Mutations in an antibody Fv designed against a Brevundimonas DUF4262 protein

The target was a DUF4262 domain-containing protein from Brevundimonas sp.

Target sequence: MQQAETAYEQKILDGVVEHGWWCTSVHDPRGDAPAFAYSIGFTHTLGQPEFIIFGLPGQLMHGVLWNVFRALKAGKRPEDGQRWSGLLDDYDCEIRRVHPSNVTPEYLNSAIWFHGAPEGQAQPLAVYQIVWPSLDNQFPWDDACPQSVRDAQPPLYLAAAH

Starting Fv, with heavy (H:) and light (L:) chains each numbered sequentially: VH: QVQLVQSGAELKKPGASVKLSCKASGYNLPRLLISWVKQATGQGLEWIGEIVLYFGQKYYNEKFKGRATLTADKSTSTAYMELRSLRSEDSAVYFCARESEDGFGDIWGTGTTVTVSS VL: DIQMTQSPSSLSASVGDRVTITCKASDHVSDYLAWYQQKPGQAPRLLISGASNLYTGVPSRFSGSGTGKDYTLTISSLQPEDFATYYCQQNYGYPITFGGGTKVEIK

Computed backbone of the complex, before any changes:
């Protein structure tokens, strides 16, 4: 594992040792951007990608990421476009591979730090976004999806606009 | 300007049921999570459960599972907690609280007093 | 279940004193820890979230610290309006649990 240079980095390391992973939660204090949470340590503990989720209450996002951890530990393997049951009680989510242009400190700062392993070689960090639907099971790419559901979930599976 | 308005005091007999309400105003529905907390007179705080109004996702304290039911009316942004088979030890103030972006109760209702007397 | 052990259960202090209240979790809660103040007849008031983040409008004499299982609320200079009961809460795991409370009385 990486060496910590800050108190927060040490907390991440301790959490990965104790629980197998760490959940980083991010919110905009102005409320202009949706809150999100992402996993750190799925790569180390399970040999699996990290996951990011947007726009839900922090407790629910934490619980969804726990459900992902348990599914991966039980042998489930992610592929882009899969529909996963069991993350939410009554709704399937779709997991989408995060486009490399969005694997940035803006979204994944501490996961990038943790993945930045031994000197001389940086492996691409694999990340999936968990995308939740509207109450009518419309996903952000569906024409009938409410704008509020789209606005809550930045589409990190698309190339970043520059 | 965000407020949680709770229903009024209840006087019940043992064996009855009570349904308490908690109406939220000014919320983004996908982010609204309402917790329910019991406090008997002179006692500490005890978490009953919580509901995410958008999805109806529910979590219960096992102590109350089987007697407590959490529901929501999404059209009115109202959460409900029903407690069945009331006993004298259910006499308490019942608070609802919404979670902040950090996941902690930053907005609380003023509580609903439930009195169960034989 | 993650049990929260809060100490002391009560204390008496003078205005101007530094007060510390501790909360020990039975398992690591990874900073999923809040502190609340409650006065008689009122709902709890959030003071600290995420172990150390001062909530908006809370006086700067309140601070939170700690990591893992061990967390502390500090009131750097006790004021008359700080007479209340204080609770810690974890929301790392279900069921969500509170500490037993610390009643702060002014001498």

All structures and binding changes were computed, with each outcome reflecting a model's assessment of the predicted interface rather than a measurement.

Mutant 1. Leucine in place of L:Ser30 was predicted to lower affinity sharply. The serine, in CDR-L1, had rested against target Trp22, a strand residue. With leucine, the model could no longer place the Fv on the target with confidence. A hydrophobic group might have been expected to suit a tryptophan, but this one may have been too bulky for the space. The starting Fv remained the working design.

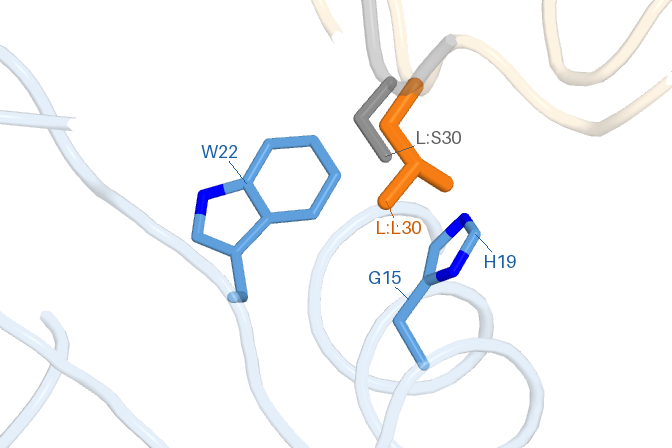
Leucine (orange) in place of L:Ser30 (gray), overlaid on the earlier pose near Gly15, His19 and Trp22 of the target (blue). These views use one predicted model apiece and draw its polar contacts as dashes; the text goes by what most predictions agree on, which may be fewer bonds.

Mutant 2. Once lysine was introduced in place of L:Ser30, the modelled interaction weakened greatly. Serine's contact with target Trp22 again gave way to an uncertain binding pose. Lysine and leucine differ in charge but are both much larger than serine, which suggested size as the shared problem. Serine was retained.

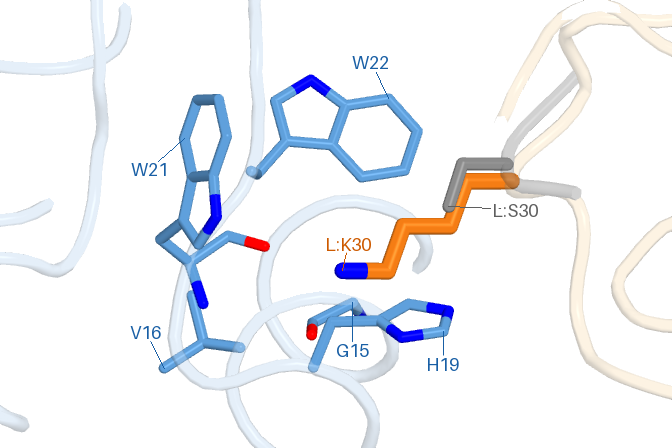
Lysine in place of L:Ser30, overlaid on the earlier pose near target His19, Trp21 and Trp22.

Mutant 3. With asparagine in place of H:Asp102, the model reported a stronger interface. The aspartate, in CDR-H3, had hydrogen-bonded to His27 in a target loop. Asparagine kept that bond and also packed against the histidine. The two side chains are nearly the same shape, so the neutral amide may have sat closer because it is less costly to strip of water than a carboxylate. This mutant became the working design.

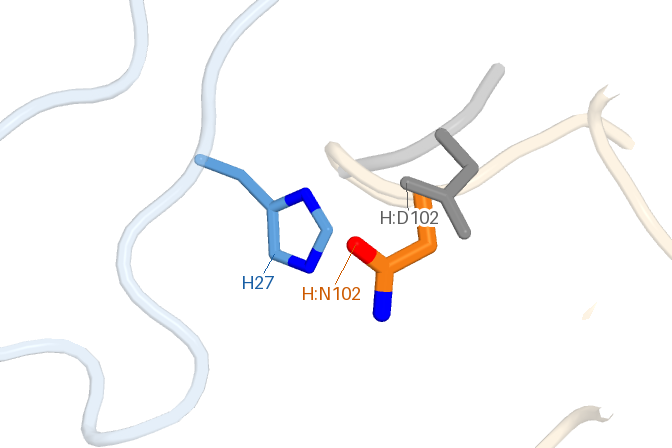
Asparagine in place of H:Asp102, beside target His27.

Mutant 4. With asparagine in place of L:Ser30, the target was expected to be held about as tightly as before. Asparagine lay against target Trp22 just as serine had. The position evidently had room for a slightly larger side chain that was still compact and polar, but nothing was gained and the mutation was not carried forward.

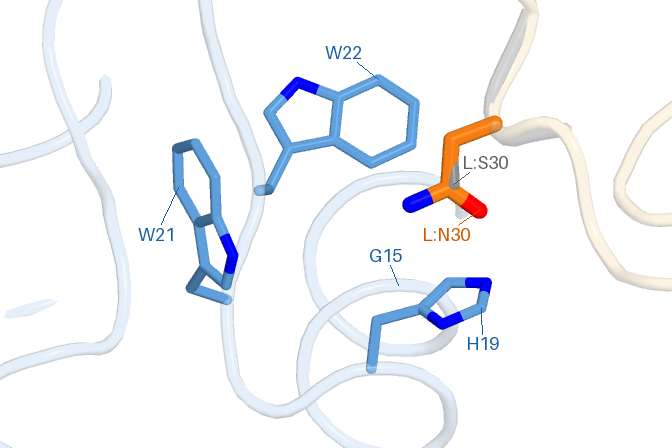
Asparagine in place of L:Ser30, with target Gly15, His19, Trp21 and Trp22.

Mutant 5. Lysine in place of L:Ser30 was tried again, now alongside H:Asn102, and the predicted consequence was much weaker binding. Where serine had contacted target Trp22, lysine once more left the complex without a reliable pose. The improvement in CDR-H3 did not compensate for the long side chain in CDR-L1, and the working design was unchanged.

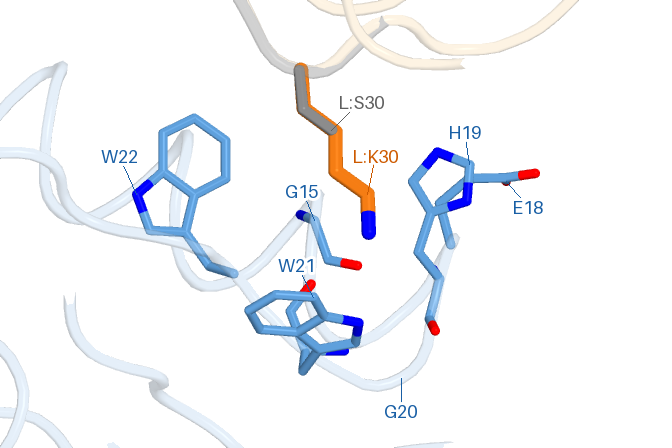
Lysine in place of L:Ser30, overlaid on the earlier pose near target Glu18, His19 and Trp22.

Mutant 6. Proline in place of H:Tyr59 seemed to hurt predicted binding badly. The tyrosine, in CDR-H2, had only grazed target Leu60, and proline made no consistent contact. Nearby, H:Gln57 lost a hydrogen bond to target Asp89. Proline restricts the backbone and has no amide hydrogen to donate, so it may have distorted the segment that positioned the glutamine. Tyrosine stayed.

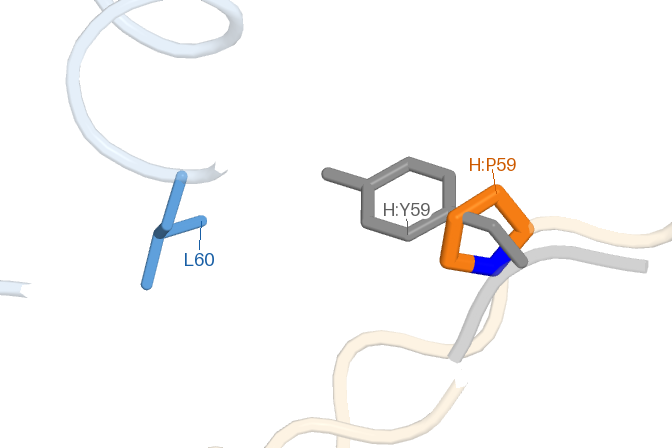
Proline in place of H:Tyr59, near target Leu60.

Mutant 7. Phenylalanine in place of H:Lys58 was classed by the model as strongly affinity-lowering. This CDR-H2 lysine had made only marginal contact with target Asp89, and phenylalanine had no lasting contact with the target. Removing a positive charge near the aspartate may have contributed, but the contacts did not explain so large a loss. The mutation was dropped.

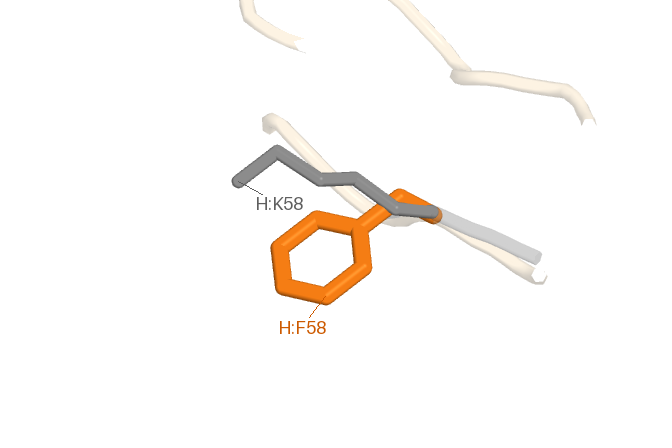
Phenylalanine in place of H:Lys58, with no target residue close enough to be drawn.

Mutant 8. Once glutamate was put in place of L:Ser30, the computed interaction became far weaker. Glutamate kept the contact with target Trp22 and also packed against and hydrogen-bonded to target His19. However, the backbone of L:His28 lost its own hydrogen bond to that histidine. The longer side chain may have reached His19 at the expense of the loop's fit, and it added negative charge close to target Glu18. Serine was kept.

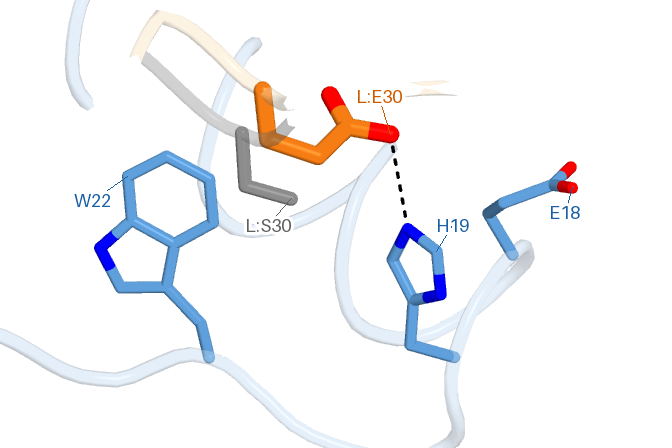
Glutamate in place of L:Ser30, with target Glu18, His19 and Trp22.

Mutant 9. According to the model, leucine in place of H:Pro30 strengthened the interface. The proline, in CDR-H1, had made no stable contact, whereas leucine reached target Trp132 and Ser148. Elsewhere, H:Leu33 gained contact with target Gln59 and H:Phe55 with target Leu135, while H:Tyr54 came away from Trp132. Leucine probably helped by covering nonpolar surface on the tryptophan, although relief of proline's backbone constraint may also have mattered. It joined H:Asn102 in the working design.

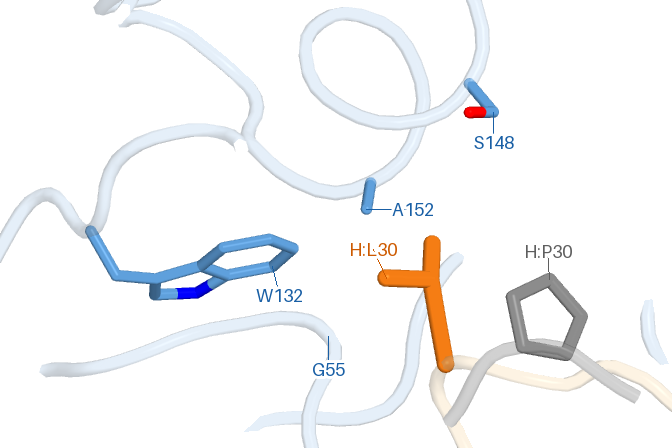
Leucine in place of H:Pro30, with target Gly55, Trp132, Ser148 and Ala152.

Mutant 10. Were threonine adopted in place of H:Gln57, the model indicated, the target would be held far more weakly. From CDR-H2, the glutamine had packed against target Leu60, Leu88 and Asp89, and had hydrogen-bonded to both the backbone and the side chain of Asp89. Threonine merely brushed Leu60 and Asp89, and H:Val52 lost its contact with target Pro57. Though polar, threonine was apparently too short to span the gap, and it was not adopted.

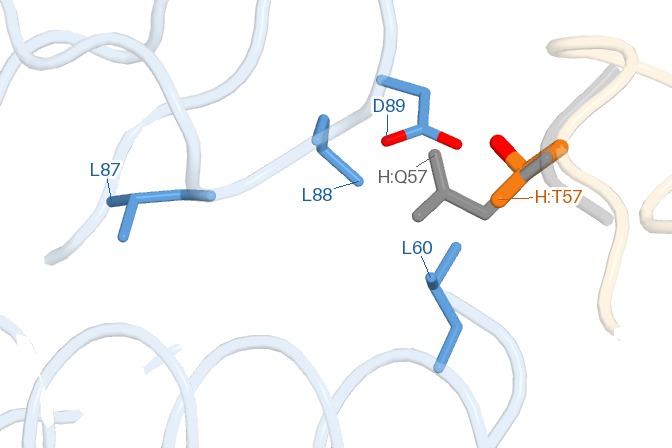
Threonine in place of H:Gln57, with target Leu60, Leu88 and Asp89.

Mutant 11. For valine in place of H:Phe55, the computed consequence was a large loss of binding. This CDR-H2 phenylalanine had sat among target Leu56, Leu88, Tyr91, Trp132 and Leu135, a hydrophobic cluster assembled from several loops. Valine made only glancing contacts with target Leu60, Asp90, Tyr91 and Leu135. H:Tyr59 gained packing against Leu60, but H:Glu99 lost its hydrogen bond to the backbone of target Gly58. Valine was probably too small to fill the cluster, so phenylalanine remained.

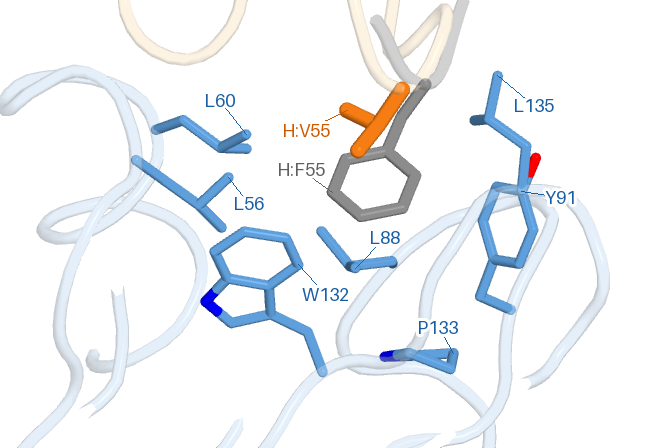
Valine in place of H:Phe55, among target Leu56, Leu88, Tyr91, Trp132 and Leu135.

Mutant 12. Tryptophan in place of H:Phe55 appeared to do considerable harm to modelled binding. It retained phenylalanine's contacts with target Leu56, Leu88, Tyr91 and Trp132, but not the one with Leu135. In addition, H:Gln57 lost its packing against target Leu60 and a hydrogen bond to target Asp89. The larger ring may have displaced its neighbor. Taken with valine, this suggested a site closely matched to phenylalanine, which was kept.

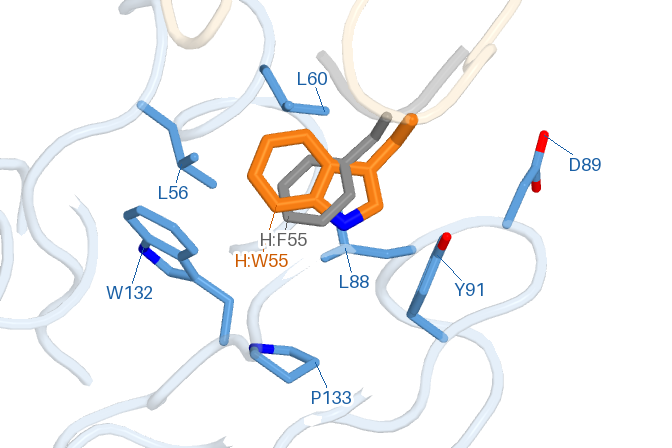
Tryptophan in place of H:Phe55, among target Leu56, Leu88, Asp89, Tyr91 and Trp132.

Mutant 13. Phenylalanine in place of H:Leu30 was predicted to preserve affinity. Like leucine, it lay against target Trp132 and Ser148, and it extended to target Val149 in the same helix as the serine. The extra contact brought no clear benefit. This site seemed to accept either hydrophobic side chain, and the working design kept leucine.

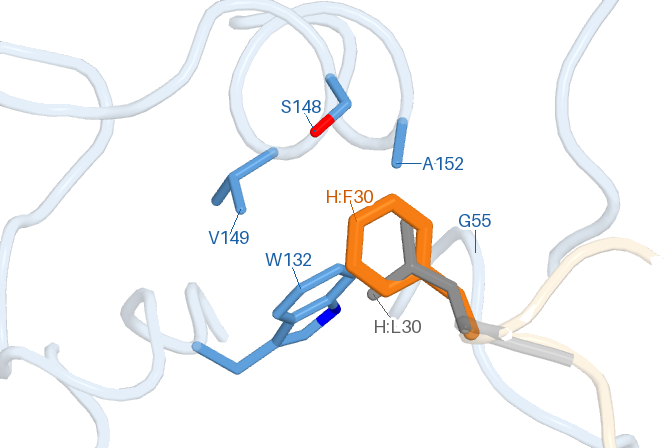
Phenylalanine in place of H:Leu30, with target Trp132, Ser148 and Val149.

Mutant 14. Once methionine was introduced in place of H:Asp106, the predicted interaction strengthened. Neither residue at this CDR-H3 position made steady contact with the target, and the changes lay elsewhere. H:Tyr54 gained a hydrogen bond to the backbone of target Leu135, H:Phe104 packed against target Ser25, and framework residue L:Thr67 met target Lys11. Meanwhile H:Gln57 lost contact with target Leu60, H:Glu99 stopped packing against target Gln59, and H:Asn102 lost its hydrogen bond to target His27. Replacing the charged residue may have reshaped CDR-H3 and shifted how the Fv sat, but the contacts pointed to no single cause. Methionine entered the working design.

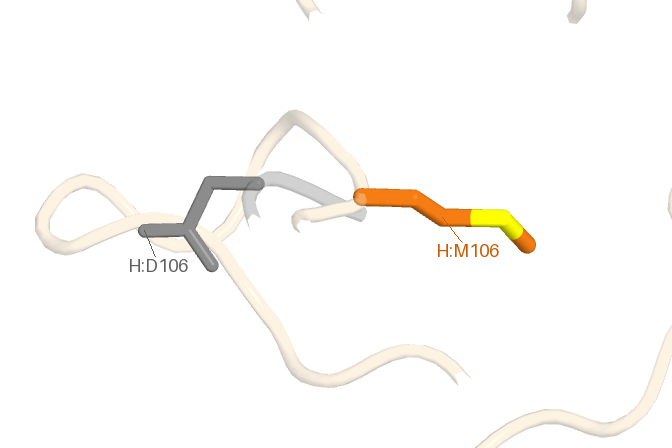
Methionine in place of H:Asp106, with no target residue near enough to be drawn.

Mutant 15. With glutamine in place of H:Arg31, the model left the strength of the interface essentially intact. The arginine, in CDR-H1, had packed against target Leu56 and hydrogen-bonded to its backbone. Glutamine kept the packing and bonded to the backbone of target Gly55 instead. A long polar side chain able to reach this loop's backbone appeared sufficient, with or without a positive charge. Arginine was retained.

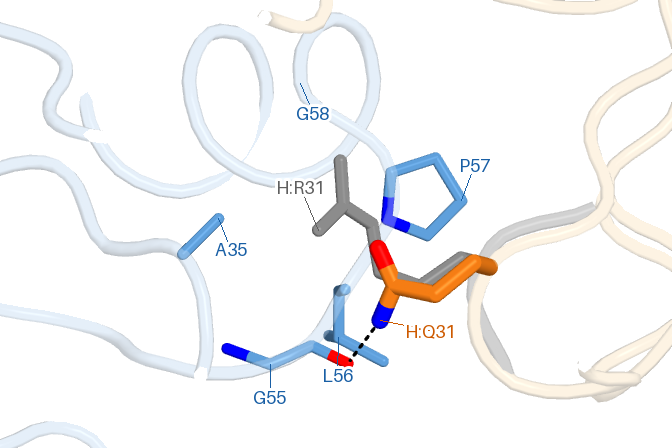
Glutamine in place of H:Arg31, beside target Gly55, Leu56 and Pro57.

Mutant 16. If glutamine were used in place of H:Asn102, the target was predicted to be held about equally tightly. Asparagine had packed against target His27, while the longer glutamine scarcely reached it. Close contact with the histidine therefore seemed dispensable at this stage, and the earlier gain over aspartate may have owed more to removal of the charge. Asparagine stayed.

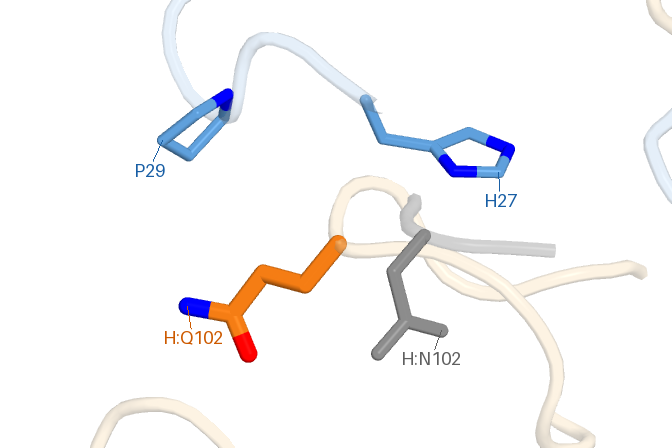
Glutamine in place of H:Asn102, near target His27 and Pro29.

Mutant 17. With phenylalanine in place of H:Gly103, the modelled consequence was preserved binding. This CDR-H3 glycine had been only just in contact with target Gly58. Phenylalanine packed against target Ser25, Val26, His27, Ala35, Gly58 and Met61. Why so much new contact brought no benefit was unclear, though giving up glycine's backbone freedom may have offset it. The mutation was not carried forward.

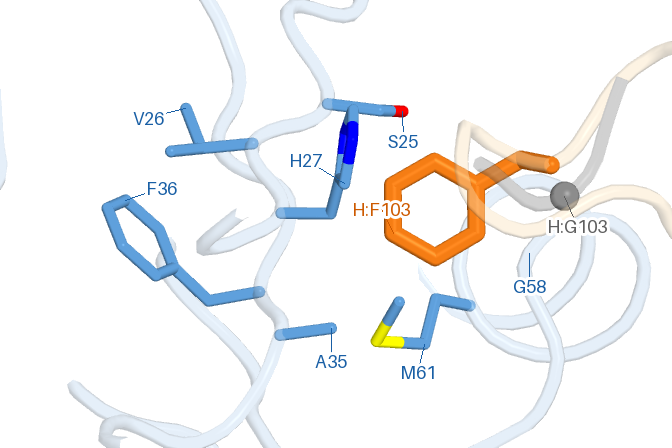
Phenylalanine in place of H:Gly103, among target Ser25, Val26, His27, Ala35, Gly58 and Met61.

The best design overall was mutant 14, which carried leucine in place of H:Pro30, asparagine in place of H:Asp102 and methionine in place of H:Asp106. Its interface was modelled with confidence, and it was predicted to bind far better than the starting Fv.

Final Fv: VH: QVQLVQSGAELKKPGASVKLSCKASGYNLLRLLISWVKQATGQGLEWIGEIVLYFGQKYYNEKFKGRATLTADKSTSTAYMELRSLRSEDSAVYFCARESENGFGMIWGTGTTVTVSS VL: DIQMTQSPSSLSASVGDRVTITCKASDHVSDYLAWYQQKPGQAPRLLISGASNLYTGVPSRFSGSGTGKDYTLTISSLQPEDFATYYCQQNYGYPITFGGGTKVEIK

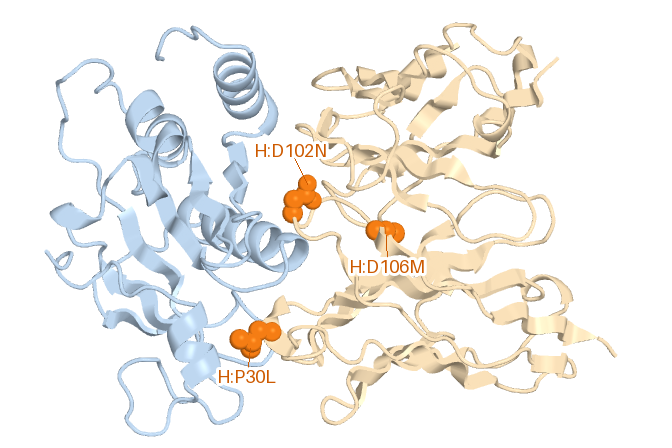
The final complex, with the target in pale blue, the Fv in pale orange and the side chains that differ from the start as orange spheres.

Against this target, the predictions favored a closely fitted CDR-H2. Phenylalanine at H:55 filled the cluster of target Leu56, Leu88, Tyr91, Trp132 and Leu135, while glutamine at H:57 had the reach to hydrogen-bond with target Asp89. In CDR-H1, they favored a sizeable hydrophobic residue at H:30 against target Trp132 and Ser148, and accepted arginine or glutamine at H:31. In CDR-H3, a neutral amide at H:102 and methionine at H:106 were preferred to aspartate. On the light chain, L:30 called for a small polar residue, serine or asparagine, beside target Trp22.

Other modelled contacts were never tested by mutation. H:Glu99 hydrogen-bonded to the backbone of target Gly58 and Gln59, and L:Asn91 also bonded to Gln59. L:His28 engaged target Glu18 and His19, L:Asp31 formed a salt bridge with target Lys11, and L:Tyr92 packed against target His19, His62 and Trp66.

The predictions argued against longer or bulkier side chains at L:30, a smaller or larger residue at H:55, a shorter one at H:57, phenylalanine at H:58 and proline at H:59. Added contacts alone did not ensure a better prediction, so the favored approach was to cover nearby nonpolar surface while preserving the fit of the loops already in place.